Tuning a nanobody against a cyanobacterial XRE-family protein

How does a binder grip a surface where greasy side chains, exposed backbone and charged groups lie side by side? Covering nonpolar atoms is generally favorable, but each polar group that loses its water needs a new partner. This site, made mostly of helices and loops, poses that problem on a putative XRE-family transcriptional regulator from Cyanophyceae.

Target sequence: MIKNNIKSLMEAQGLTRYRLWKDTKLNRETAYRLYDDPDYIPSKSVMECLWKTYRWQPAQYIFCIPEELTQQAV

Starting nanobody: QVQLQESGGGLVQAGGSLRLSCAASGSLSGFFQMGWYRQAPGKEREFVAGISDDGRIFYADSVKGRFTISRDNAKNTVYLQMNSLKPEDTAVYYCAVIFFARAGGGYPYGGLEYYWGQGTQVTVSS

All structures and outcomes here are computed, and none has been confirmed by experiment. Residues are numbered sequentially along each chain, not by an antibody convention.

At the start, binder residues Q33, Y37, F47 and I98 gather around target A12, near the end of a helix, while binder F100 and L112 rest on target L9 and S8. In the binder's CDR2 loop, D54, R56 and F58 meet the target stretch from T53 to R55, and binder F31 and A101 lie against target Q60. Each variant is made from, and compared with, the best design so far, called the template.

Variant 1. After Q33T, the predicted affinity for the target is lower. In the template, this CDR1 glutamine hydrogen bonds to target Q13 and to the backbone of target A12. Threonine is also polar, but probably too short to reach those partners. The variant cannot be placed on the target with confidence, and Q33 stays.

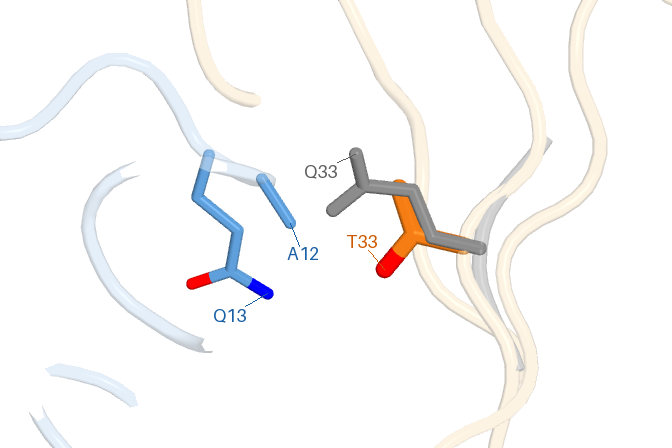
Q33T laid onto the template's pose near target A12 and Q13, with the old side chain gray, the new one orange and target residues blue. These views use one predicted model apiece and draw its polar contacts as dashes; a bond that most other predictions lack is treated as absent in the text.

Variant 2. If you make I98D in this binder, predicted binding goes down sharply. I98, in CDR3, rests against target A12, whose methyl side chain offers nothing to a charge. No reliable pose emerges for the variant, but the cost of stripping water from a carboxylate is a likely explanation. The template keeps I98.

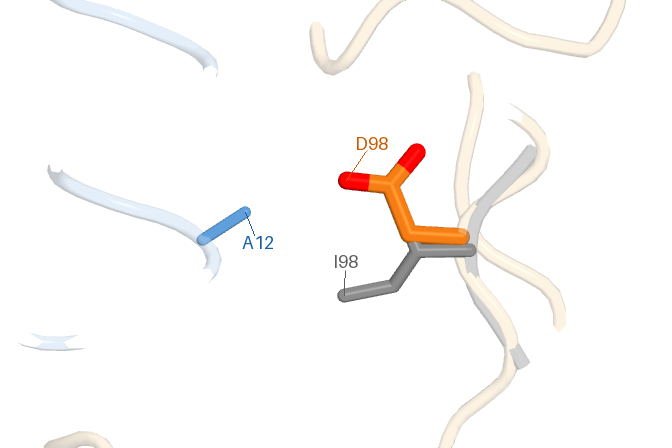
I98D laid onto the template's pose, beside target A12.

Variant 3. In the modelling, G111L appears to be neutral. Neither glycine nor leucine at this CDR3 position holds a steady contact with the target, so the added nonpolar surface seems to go unused. A salt bridge appears elsewhere, between binder D61 and target R19, without a net benefit. The replacement is not kept.

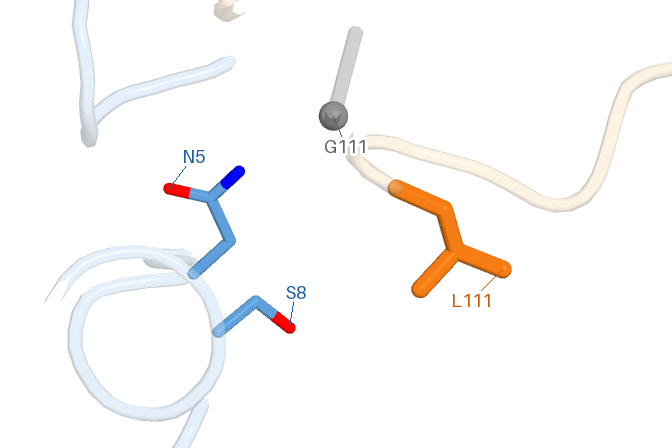
G111L with target N5 and S8.

Variant 4. After P108L, the computed affinity is about the same. Proline restricts the CDR3 backbone and leucine loosens it, but neither engages the target consistently. The loop apparently tolerates the loss of the ring without profiting from it, and the template is unchanged.

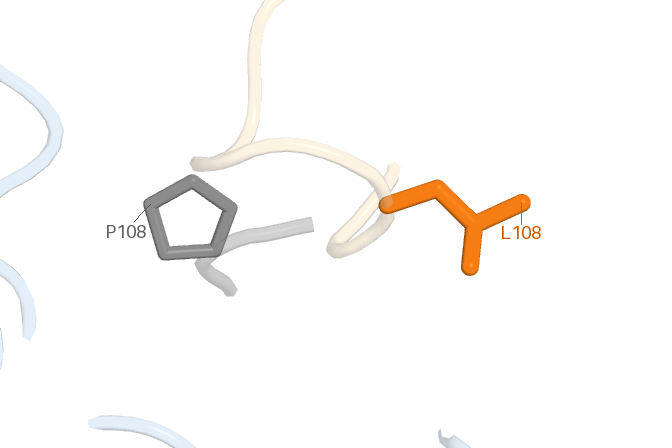
P108L, with the old binder laid onto the new pose and no target residue close enough to draw.

Variant 5. If you make Y114D, binding is predicted to go down. This CDR3 tyrosine only grazes target A12, so its direct contact hardly explains the loss, and the variant's pose is uncertain. As with I98D, a carboxylate near target A12 may be unwelcome, or the ring may help support the binder's own loop. Y114 stays.

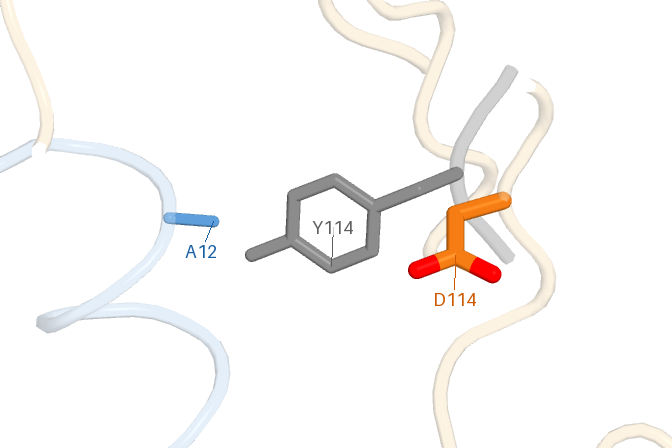
Y114D beside target A12.

Variant 6. By the predictions, A101Q/P108W appears to be neutral. In CDR3, A101 sits against target Q60, whereas the glutamine only brushes target A59. The tryptophan at 108 just reaches target F63, where proline has no steady partner. Both larger side chains seem to bury too little to matter, and neither is carried forward.

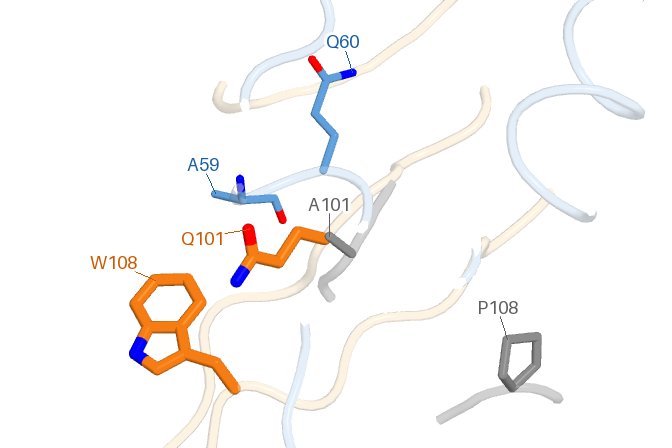
A101Q/P108W near target A59 and Q60, with the old binder laid onto the new pose.

Variant 7. After R56Y/L112G, the expected affinity is lower. Binder R56 hydrogen bonds to the backbone of target T53 and lies along target Y54 and R55, while binder L112 covers target S8. A rigid tyrosine may fail to reproduce the arginine's bond, and glycine has no side chain to pack. With no dependable pose, the blame cannot be divided, and both replacements are dropped.

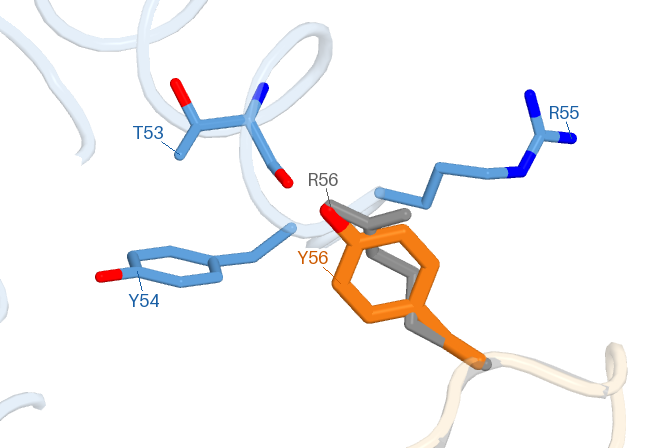
R56Y laid onto the template's pose, with target T53, Y54 and R55.

Variant 8. If you make F31Q/A101N, modelled binding stays about where it is. The F31 ring in CDR1 spans target Q57, A59 and Q60, of which glutamine keeps only Q60. The asparagine at 101 gives up alanine's contact with target Q60, but hydrogen bonds to the backbone of target A59 and lies against A59 and F63. Gains and losses may cancel, and the template stands.

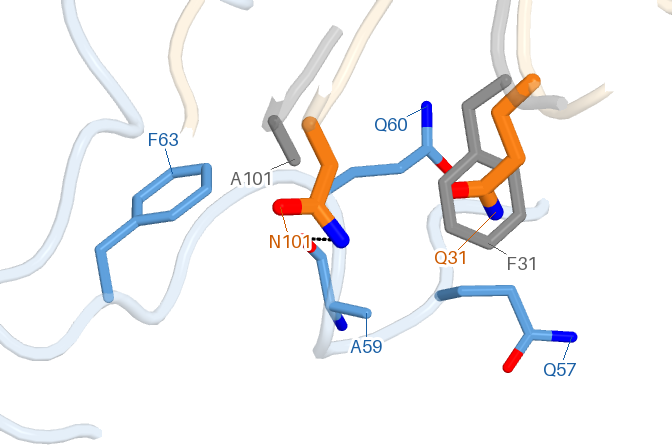
F31Q/A101N with target Q57, A59, Q60 and F63.

Variant 9. In the modelling, F58M/Y109L appears to compromise binding. Binder F58 nestles against target Q13, L15 and Y54, while Y109 in CDR3 only skims target F63. Flexible methionine may fill the F58 site less well than a flat ring does. However, both aromatic rings go at once and the new pose is unreliable, so the cause remains open. Neither replacement is kept.

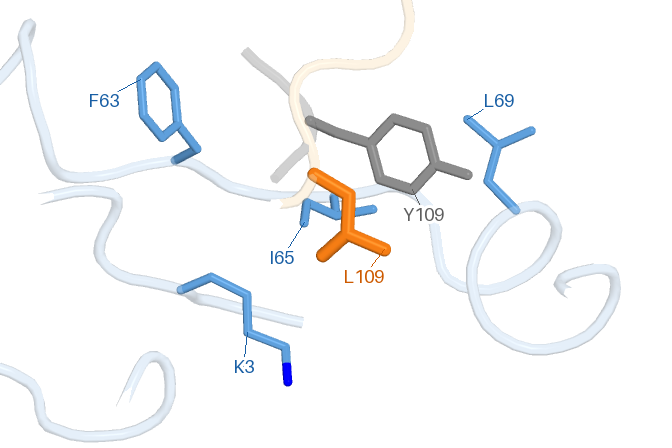
Y109L with target K3, F63, I65 and L69.

Variant 10. After F31L, the predicted affinity is higher. Leucine keeps the packing against target Q57 and Q60 and lets go of A59, while binder Y109 gains a contact with target K3. A smaller nonpolar side chain may fit the two glutamines more comfortably and let the binder settle a little differently. This variant becomes the template.

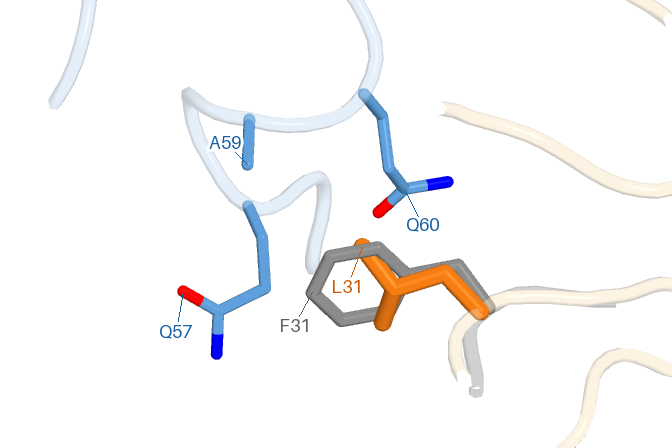
F31L with target Q57, A59 and Q60.

Variant 11. If you make L31S/F58V, predicted binding falls steeply. In the template, L31 covers target Q57 and Q60, and F58 covers target Q13, L15 and Y54. Serine and valine are both much smaller than what they replace, so they probably leave gaps at separate parts of the interface. No trustworthy pose is found, and L31 and F58 stay.

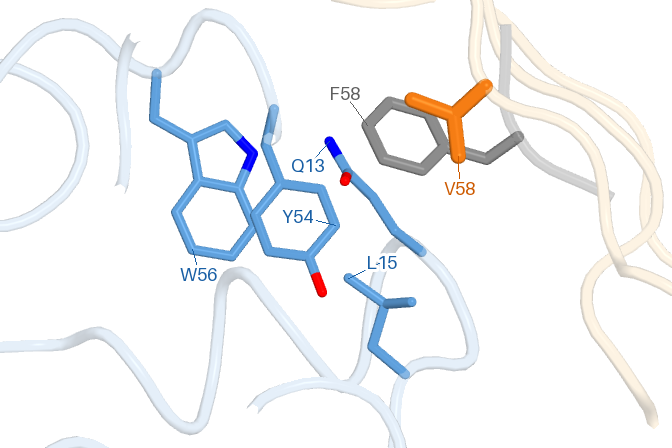
F58V with target Q13, L15, Y54 and W56.

Variant 12. By the predictions, L31Y/A101L appears to weaken binding. Tyrosine still meets target Q57 and Q60, and position 101 shifts from target A59, its partner in the current template, to F63. Elsewhere, binder F58 loses target Y54 and binder F100 loses target Q60. The combined bulk may push established contacts apart, and the pair is discarded.

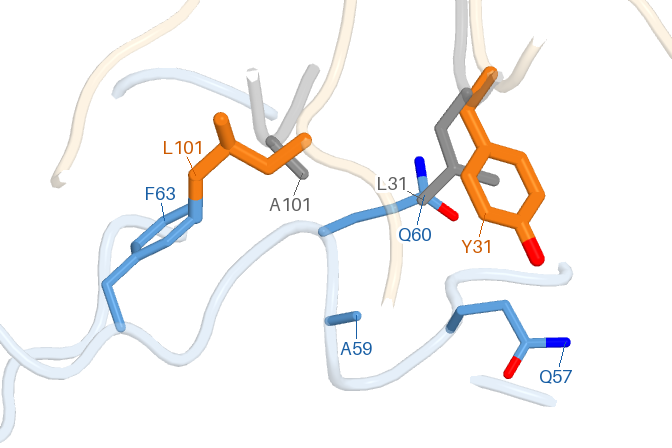
L31Y/A101L with target Q57, A59, Q60 and F63.

Variant 13. After R56K/Y109W, the computed affinity is much higher. Lysine, long and positive like arginine, preserves the hydrogen bond to the backbone of target T53 and the packing along Y54 and R55. Tryptophan keeps tyrosine's contacts with target K3 and I65 and adds N5. Its broader ring is a plausible source of the gain, but neither replacement is tested alone. Both enter the template.

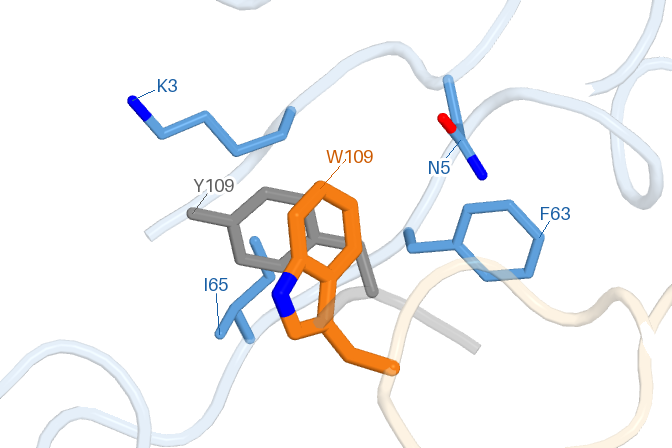
Y109W with target K3, N5, F63 and I65.

Variant 14. If you make G110S/Y114F, expected binding essentially stays put. Binder position 110 hydrogen bonds to target N5 through its own backbone, which serine does just as glycine does. Phenylalanine at 114 keeps the same glancing contact with target A12, suggesting that the tyrosine hydroxyl contributes little there. The template does not change.

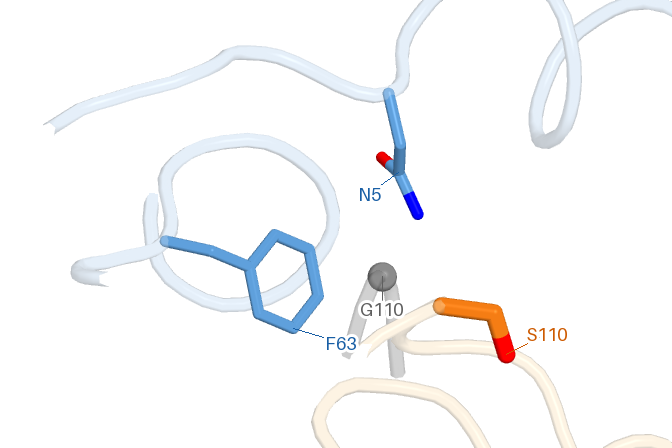
G110S with target N5 and F63.

Variant 15. In the modelling, Q33Y/G111N appears to compromise binding severely. Binder Q33 supplies the hydrogen bonds to target A12 and Q13, whereas G111 hardly reaches target F63. A bulky tyrosine probably cannot adopt the glutamine's geometry. Variants 1 and 3 make position 33 the likelier culprit, though the asparagine is not tested alone and the pose is unresolved. Both are dropped.

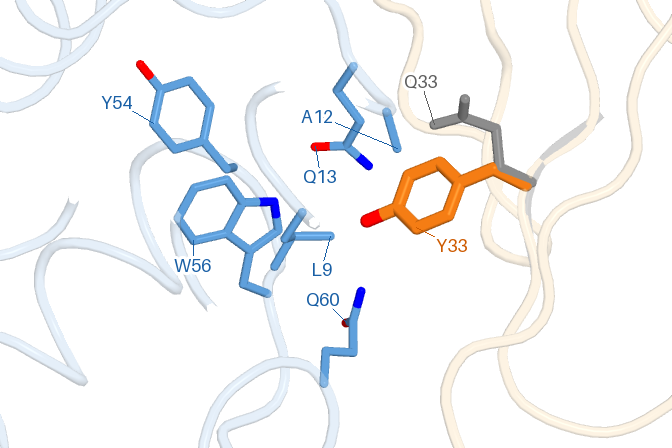
Q33Y laid onto the template's pose, among target L9, A12, Q13, Y54, W56 and Q60.

Variant 16. After I98V/Y114F, the predicted affinity is higher. By now I98 only brushes target A12, and valine makes no steady target contact. Position 114 still grazes A12, and the backbone hydrogen bond from binder G110 to target N5 disappears. These contacts do not explain the gain. The neutral pair in variant 14 also contains Y114F, which hints at the valine or at the combination. Both replacements join the template.

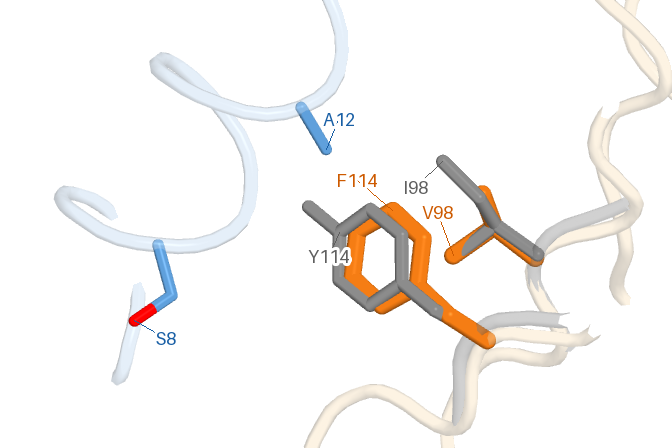
I98V/Y114F with target S8 and A12.

Variant 17. If you make L31V/D54E, modelled binding goes down. The shorter valine loses leucine's hold on target Q57 and Q60. Glutamate keeps aspartate's salt bridge to target R55 and adds packing against W51 and R55, while binder W109 loses a contact it now has with target P66. The lost packing may outweigh the new, although the longer acid could carry its own cost. The template keeps L31 and D54.

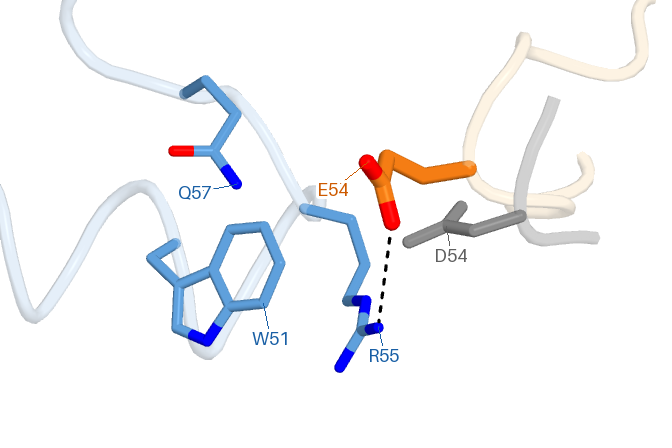
D54E with target W51, R55 and Q57.

Variant 18. By the predictions, Q33T/W109G appears to damage binding badly. Threonine, already unfavorable alone in variant 1, again replaces the glutamine that bonds to target A12 and Q13. Glycine removes the ring that lies on target P66 and L69 in this template, which probably adds to the harm. The variant has no convincing pose and is set aside.

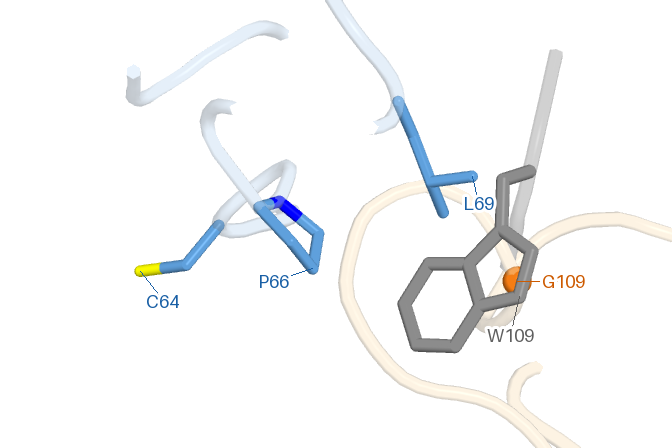
W109G laid onto the template's pose, with target C64, P66 and L69.

Variant 19. After L31F/F114R, the expected affinity is much lower. Restoring phenylalanine beside target Q57 and Q60 reverses variant 10, yet the starting design docks with F31, whereas this variant cannot be placed reliably. That casts suspicion on the arginine, which puts a charge where binder F114 skims target A12, as aspartate does in variant 5. Neither replacement is adopted.

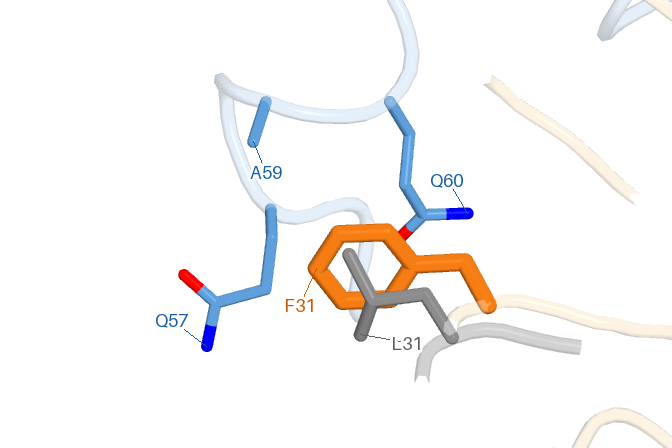
L31F with target Q57, A59 and Q60.

The best design overall is variant 16, which carries F31L/R56K/I98V/Y109W/Y114F. It is predicted to bind far better than the starting nanobody, and its interface is modelled with confidence.

Final sequence: QVQLQESGGGLVQAGGSLRLSCAASGSLSGLFQMGWYRQAPGKEREFVAGISDDGKIFYADSVKGRFTISRDNAKNTVYLQMNSLKPEDTAVYYCAVVFFARAGGGYPWGGLEFYWGQGTQVTVSS

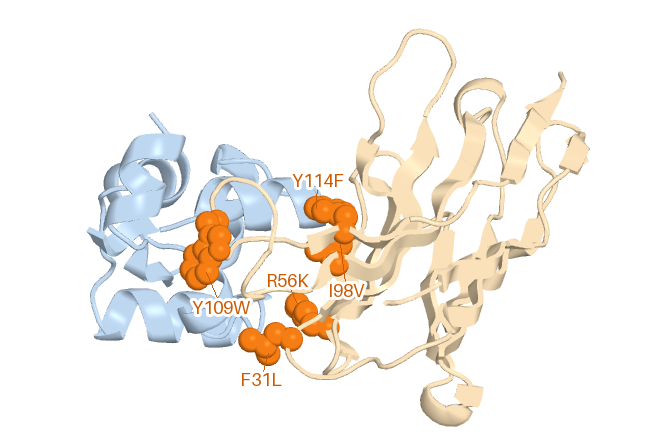
The whole final complex, with the target pale blue, the binder pale orange and the side chains that differ from the start as orange spheres.

The predictions favor a binder that meets the helix end at target A12 and Q13 with hydrogen bonds and surrounds it with rings. Binder Q33 and framework Y37 supply the bonds, while framework F47 and CDR2 F58 supply the packing, extended by F100 on target L9 and Q60 and by L112 on target S8. Binder Y37, F47 and F100 are never varied, so their case rests on contacts alone. Along target T53 to R55, the favored arrangement is aspartate at binder 54 and a long, positive side chain at 56. Lysine there does best in company with tryptophan at 109, which ends up on the nonpolar target residues P66 and L69. At binder 31, medium-sized leucine is the preferred partner for target Q57 and Q60.

The predictions also favor uncharged side chains at binder 98 and 114, with valine and phenylalanine the best pair tried, even though they make little direct contact. Every variant that puts a charge at either position, replaces Q33, or removes the ring at 58 or 109 fares worse, although much of that evidence comes from paired replacements. Adding bulk at binder 101, 108 or 111 brings no predicted gain.